# Reading a nanobody interface on an acyl carrier protein

An exposed leucine sits in a loop of this target, with a glutamate on a helix close by. Together they offer a binder a greasy foothold next to a negative charge. The target is an acyl carrier protein from Actinomycetes, a member of the family that carries growing acyl chains during biosynthesis.

Target sequence: MSDSLRAWLVDAVAGYLGLPPAQVGTDVALRSLGFDSVHAMGLCVDIEERWGILVDPTLAWDFPTIDTIVAHLGGQVGPTTRRPDGPGADPGPPGHRGPTAGRSSS

Starting nanobody: QVQLVESGGGLVQPGGSLRLSCAASGFTSPIYSMGWYRQAPGKQRELVARFYRFGFTTYADSVKGRFTISGDNAKNTVYLQMNSLKPEDTAVYYCNAAQRSSPGIYIREDYWGQGTQVTVSS

Predicted complex (target, then binder):
């Protein structure tokens, strides 16, 4: 669970920042990598789509590293909230694939 | 009692416009996001657009550039402006509201309206 969430967060943050995943240290403050409020809003939407939970954009300021986010959310999502290896699974309402594709293409 | 009331559906010619509204009432906690889904006969319900209370919006690829979602957090109301309508936009449009179960729990709870018919016919 936590390893799956951690790996997913590394890939997501790398995508937002245009960095190789290897450059996204899980113990590094996200703001020091250039992570901003717009990235934080997009992260909330992506977390909802993948993990089915509703987080606020202040998450990355309250828990400033990937490791601290994992520690916080790992206790909240539980082992059955989402399948870690099923990114194509519909996490909520039917047809819920559009929002991520729309953001990616803009 | 939680209630979502859609309005603004109807019959329109291709290329025309419609504006949908959805007003939410009876919520005791802030609504996290509101959105529009649609379902055509024989098809799966799909997300059209979603408005988050922090101001972020999302769109399905099939409606980008033609539809605009906006929200009024103070009124718990969301609007969908639909321009350049096509026959393939014909569907029942459902309003959705999502909120957390409680302040310490991130689990999503969904609420749905009864739907409003949009028909685009030549």

Residues are numbered sequentially along each chain, not by an antibody scheme. Every structure and every outcome below is computed; none has been measured.

The leucine is the target's L54 and the glutamate its E48. In the starting design, binder residues Y32, R100, Y106 and R108 all pack on L54, and R108 also forms a salt bridge with E48. Binder residues F54 and F56 cover a second greasy patch around the target's M41. This design is the first template, and a mutation joins the template only when it improves the prediction.

## The CDR2 loop and the M41 patch

Describe the change in predicted affinity resulting from Y59R, at the end of CDR2.

Predicted affinity holds steady, and the template stays as it is. Y59 only grazes the target's G102, and R59 finds no lasting partner. With so little contact at stake, a neutral result is unsurprising.

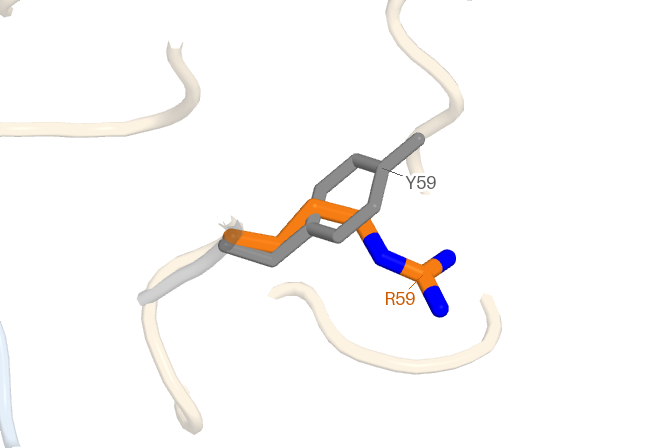
Close-up of Y59R, with the old side chain in gray and the new one in orange; target residues are shown in blue in these views, but none is close enough to be drawn here. Throughout, dashed lines are the polar contacts of just the one model drawn; the discussion ignores those that don't recur across predictions.

R53K, also in CDR2: keep or toss, binding-wise?

Either; predicted binding is unaffected, and the template keeps R53. The arginine has no steady contact with the target, and K53 comes only lightly against the target's D56. Both side chains are long and positively charged, so the swap probably changes little.

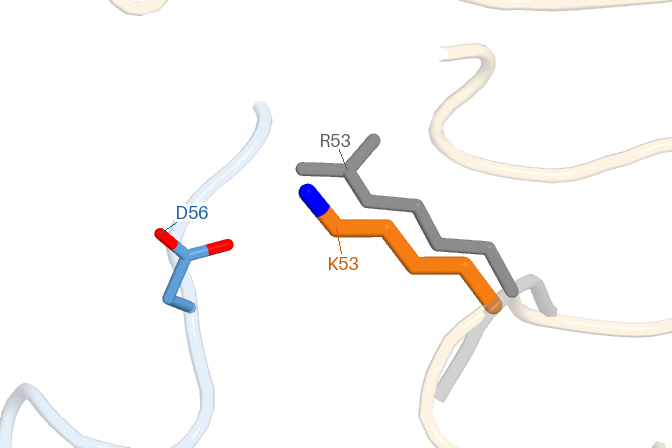
Close-up of R53K with the target's D56.

Does F56L, in the middle of CDR2, favour binding or disfavour it?

Neither, it seems, in the prediction, so F56 remains. The phenylalanine packs on the target's M41, G42 and V45, while L56 makes only light contact with M41 and V45. Elsewhere, the backbone of binder residue G104 gains a hydrogen bond to the target's Q76. Leucine is smaller but still nonpolar, which may be enough for this patch.

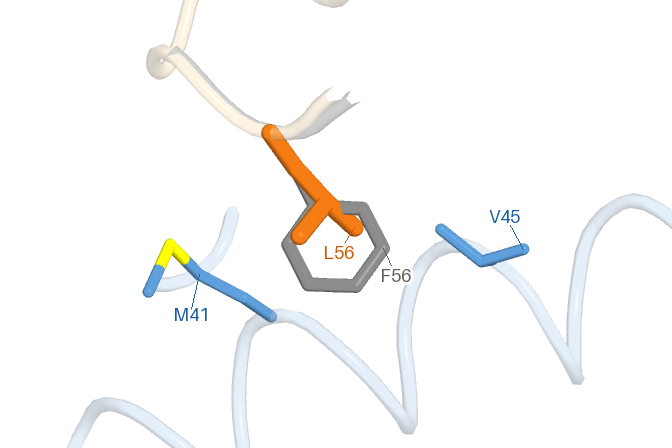
Close-up of F56L with the target's M41 and V45.

## The aromatic side chains around L54

Is Y32R, in CDR1, an upgrade over the running best for binding?

No, it's a predicted downgrade, and Y32 stays. The tyrosine packs on the target's L54 and V55, and its side chain hydrogen-bonds to the backbone of V55. R32 keeps that hydrogen bond and the L54 contact and adds a salt bridge with E48, but it no longer packs on V55. Binder residue Y52 also loses its hydrogen bond to E48, while the binder's Y94 gains packing on the target's P94. The new charge pair apparently does not repay the lost aromatic surface.

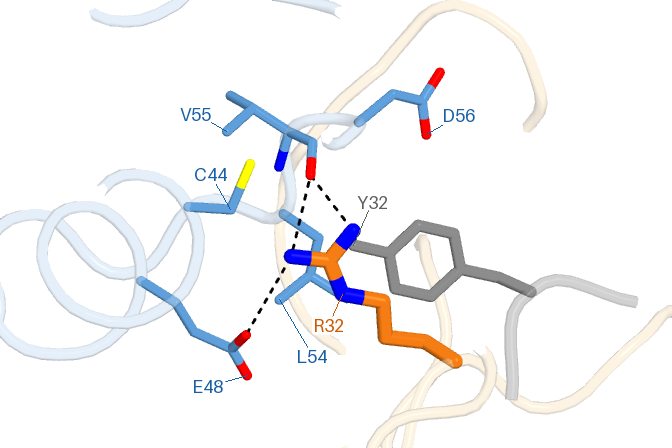
Close-up of Y32R with the target's C44, E48, L54, V55 and D56.

Describe the change in predicted affinity resulting from Y106L, in CDR3.

Predicted affinity falls, so Y106 stays. The tyrosine packs on the target's I53, L54, V55, H72, L73 and Q76, and hydrogen-bonds to H72. L106 packs only on I53 and Q76. It keeps the backbone pairing with L54 and gains a backbone hydrogen bond to Q76, while binder residue F56 lets go of G42. Leucine has neither the ring nor the hydroxyl, and that probably explains the loss.

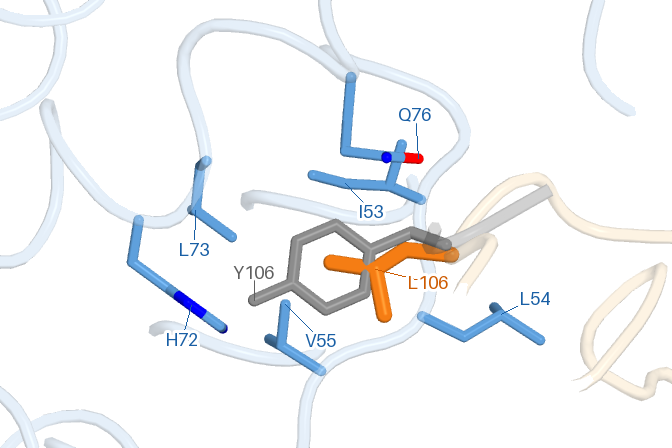
Close-up of Y106L with the target's I53, L54, V55, H72, L73 and Q76.

## CDR3 beside E48

A98E with Q99R, neighbours in CDR3: keep or toss, binding-wise?

Toss; predicted binding worsens sharply. In the template, A98 and Q99 each touch the target's L54 only lightly. With both mutations, the model cannot settle on a reliable placement, so there are no new contacts to read. An acidic side chain near the target's E48 could be repelled, but the pair was not separated, so neither mutation can be blamed alone.

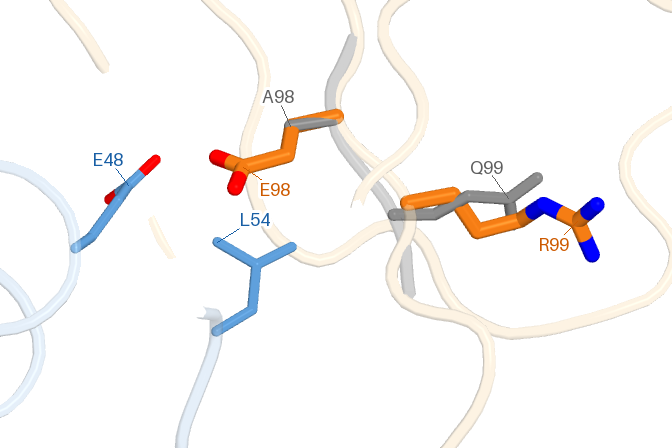
Close-up of A98E and Q99R, laid onto the earlier design's pose, with the target's E48 and L54.

Does T58S in CDR2 together with R108Y in CDR3 favour binding or disfavour it?

The pair strongly disfavours it, by prediction, and the template is unchanged. T58 makes only slight contact with the target's V45. R108 does far more, packing on L54 and forming the salt bridge with E48. The variant has no trustworthy pose, so its own contacts are unknown. Tyrosine cannot replace arginine's positive charge, though this design alone does not show which mutation does the damage.

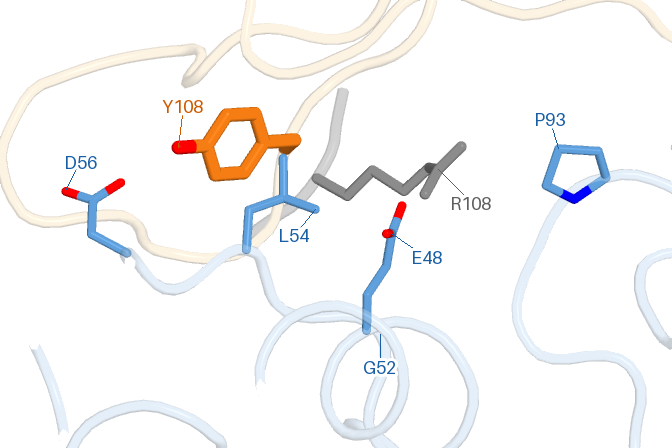
Close-up of R108Y, laid onto the earlier design's pose, with the target's E48, G52, L54, D56 and P93.

Is R108Y, now by itself, an upgrade over the running best for binding?

No, it's a large predicted downgrade. With T58 left in place the prediction still collapses, again without a dependable pose, so R108Y is enough to cause the failure. In this template, losing the positive charge that pairs with the target's E48 is the likeliest reason.

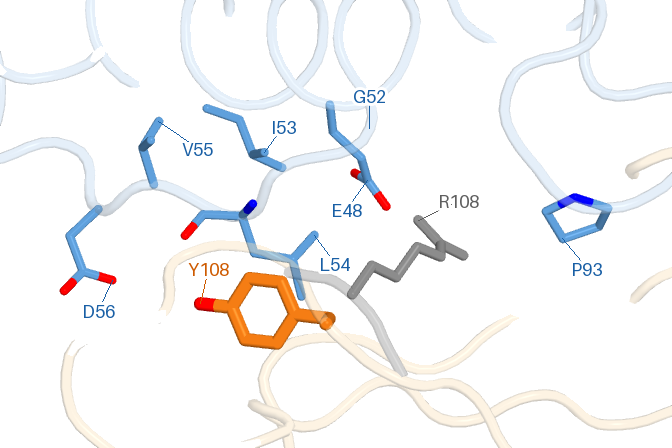
Close-up of R108Y alone, laid onto the earlier design's pose, with the target's E48, G52, I53, L54, V55, D56 and P93.

## The rim of CDR1 and CDR2

Describe the change in predicted affinity resulting from R53F, in CDR2.

Predicted affinity rises, and F53 enters the template. Yet neither R53 nor F53 holds a steady contact with the target. The binder's pose shifts, but the contacts do not explain the gain.

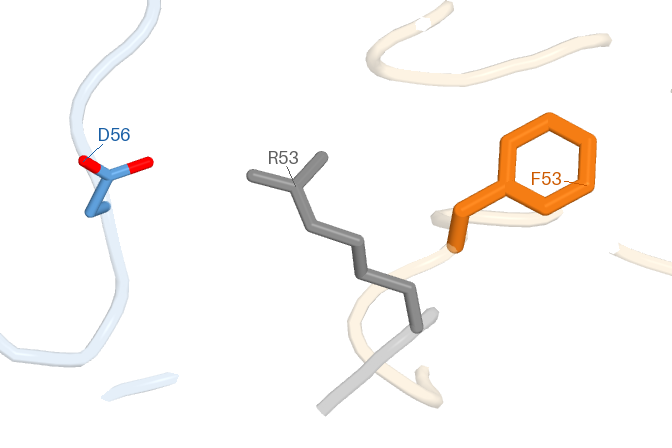
Close-up of R53F with the target's D56.

T28I, in CDR1: keep or toss, binding-wise?

Either; predicted binding is unaffected, and T28 stays. Neither the threonine nor the isoleucine has a steady contact with the target, so trading a polar side chain for a greasy one here has little to act on.

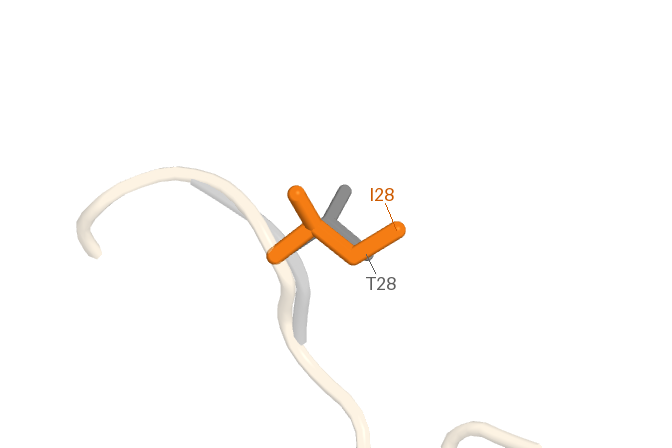
Close-up of T28I, with the old binder laid onto the new pose and no target residue close enough to be drawn.

Does Y59Q, at the end of CDR2, favour binding or disfavour it?

Neither, according to the prediction, and Y59 is retained. In the current template Y59 has no steady contact with the target, and Q59 finds none either. Like arginine before it, glutamine suggests that this position tolerates change.

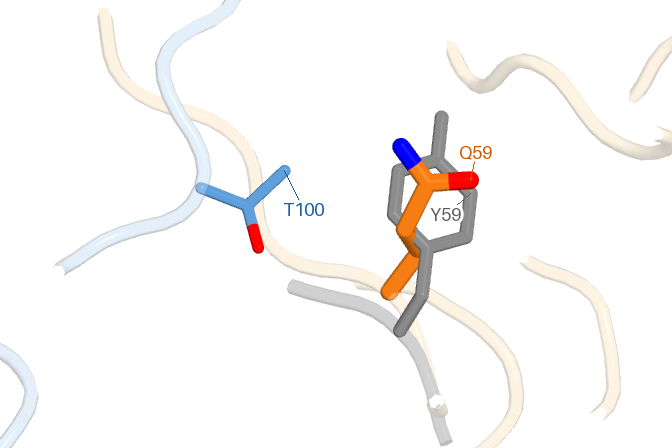
Close-up of Y59Q with the target's T100.

Is F56Q in CDR2, combined with D110N in CDR3, an upgrade over the running best for binding?

No, it's a steep predicted downgrade. F56 packs on the target's M41, G42 and V45, whereas D110 has no steady contact. The model gives no reliable pose for the variant. A polar glutamine suits a greasy patch poorly, which may be the cause, but D110N was not tested separately.

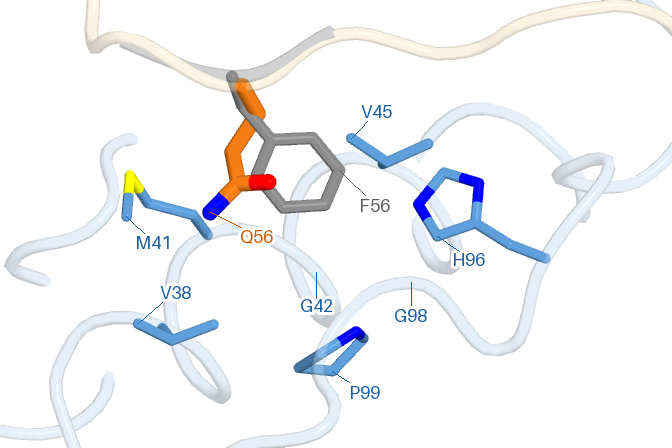
Close-up of F56Q, laid onto the earlier design's pose, with the target's V38, M41, G42, V45, H96, G98 and P99.

## CDR3 between E48 and D56

Describe the change in predicted affinity resulting from A98R, in CDR3.

Predicted affinity rises, and R98 joins F53 in the template. A98 only brushes the target's L54, while R98 forms a salt bridge with E48. Binder residue Y52 gives up its hydrogen bond to E48 in the process. Opposite charges attract, so the new pairing plausibly outweighs that loss.

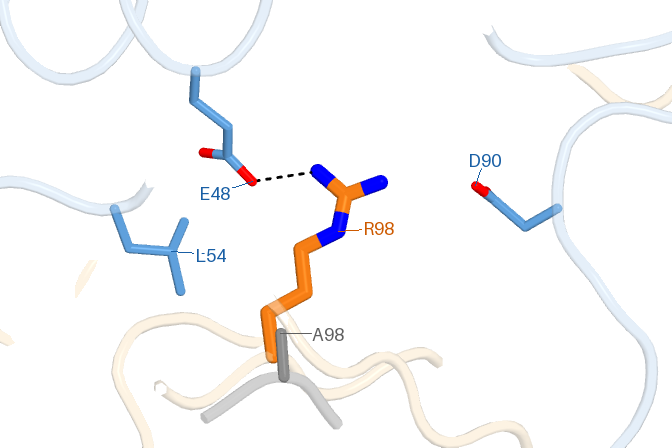
Close-up of A98R with the target's E48, L54 and D90.

R100N with I105S, both in CDR3: keep or toss, binding-wise?

Keep; predicted binding improves, and both mutations are carried forward. N100 preserves the side-chain hydrogen bond to the backbone of the target's L54 and the packing on L54, but gives up arginine's salt bridge with D56. Neither I105 nor S105 has a steady contact, and binder residue Y106 loses its packing on L54. The listed contacts do not account for the gain, and the two mutations cannot be credited separately.

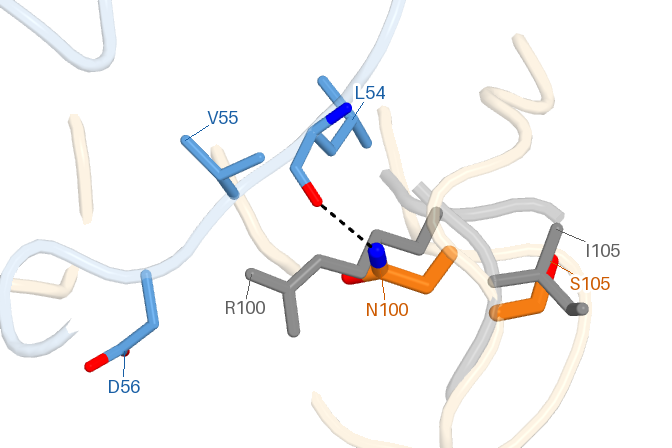
Close-up of R100N and I105S with the target's L54, V55 and D56.

Does E109D, in CDR3, favour binding or disfavour it?

Neither, it seems, in the prediction, so E109 stays. The glutamate has no steady contact; D109 packs on the target's R103, while binder residue W112 loses its packing on the target's P94. Both side chains are acidic, so a modest effect is reasonable.

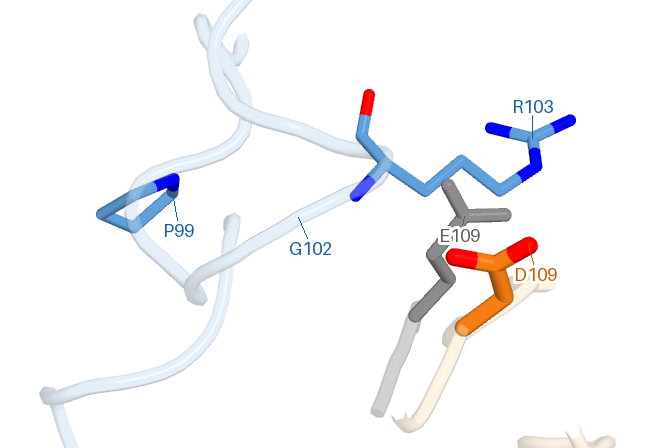
Close-up of E109D with the target's P99, G102 and R103.

Is F56W in CDR2, paired with R108H in CDR3, an upgrade over the running best for binding?

No, it's a predicted downgrade. W56 keeps F56's contacts and adds the target's V38. H108 still packs on L54 but loses arginine's salt bridge with E48. Y52 regains a hydrogen bond to E48 and R98 packs on L54, while W112 leaves P94. The lost charge pair may matter, but the mutations were made together, so the cause remains open.

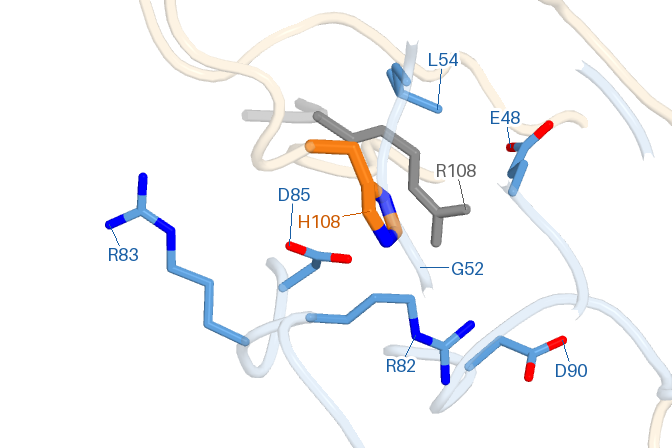
Close-up of R108H with the target's E48, G52, L54, R82, R83, D85 and D90.

Describe the change in predicted affinity resulting from R108Y, tried again in the current template.

Predicted affinity holds steady this time, and R108 is retained. Y108 gives up the salt bridge with E48 but packs on the target's G52 and L54. Y52 regains its hydrogen bond to E48, R98 adds packing on L54, and W112 loses P94. Unlike the first template, this one has R98 to supply positive charge at E48, which may be why the swap is now tolerated.

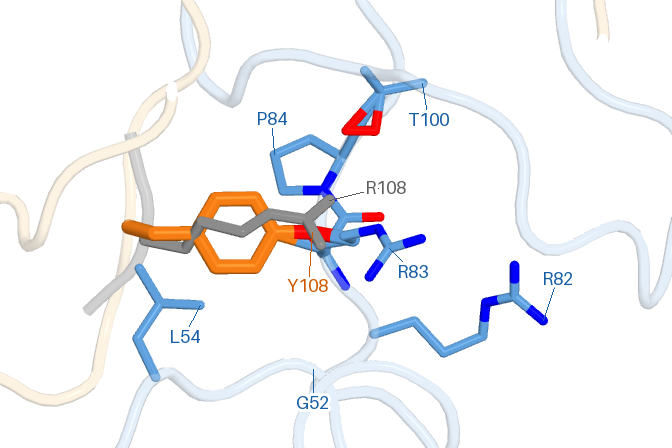
Close-up of R108Y, with the old binder laid onto the new pose, and the target's G52, L54, R82, R83, P84 and T100.

## The whole interface

The best design carries R53F, A98R, R100N and I105S, and is predicted to bind far better than the start.

Final nanobody: QVQLVESGGGLVQPGGSLRLSCAASGFTSPIYSMGWYRQAPGKQRELVARFYFFGFTTYADSVKGRFTISGDNAKNTVYLQMNSLKPEDTAVYYCNARQNSSPGSYIREDYWGQGTQVTVSS

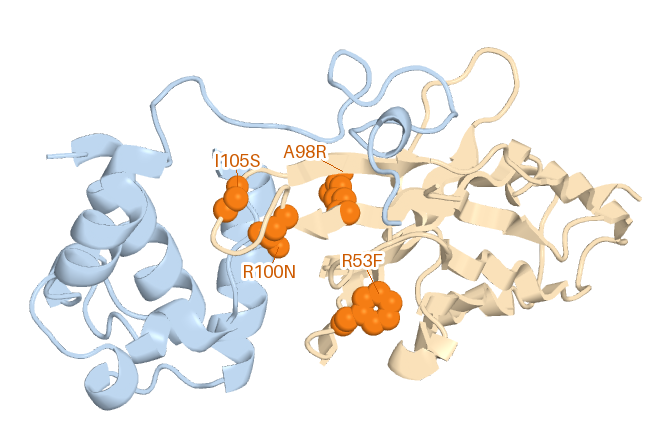
The whole final complex, with the target in pale blue, the binder in pale orange, and the side chains that differ from the start as orange spheres.

The predictions favor a binder that covers the target's L54 and V55 with aromatic side chains and meets E48 with positive charge. Tyrosine serves best among the residues tried at 32 and 106: arginine at 32 and leucine at 106 both weaken the prediction. Position 98 favors arginine, which in the final model bridges both E48 and D85; an acidic residue there looks risky, though it was tested only alongside Q99R. R108 is essential in the first template but replaceable by tyrosine once R98 is present.

Position 56 wants a nonpolar side chain over M41 and V45. Leucine matches phenylalanine there, while glutamine and tryptophan appeared only in losing pairs. Asparagine at 100 keeps the hold on L54, but its benefit cannot be separated from that of S105. Phenylalanine at 53 helps for reasons the contacts do not show. Positions 28 and 59 look permissive, so changes there promise little.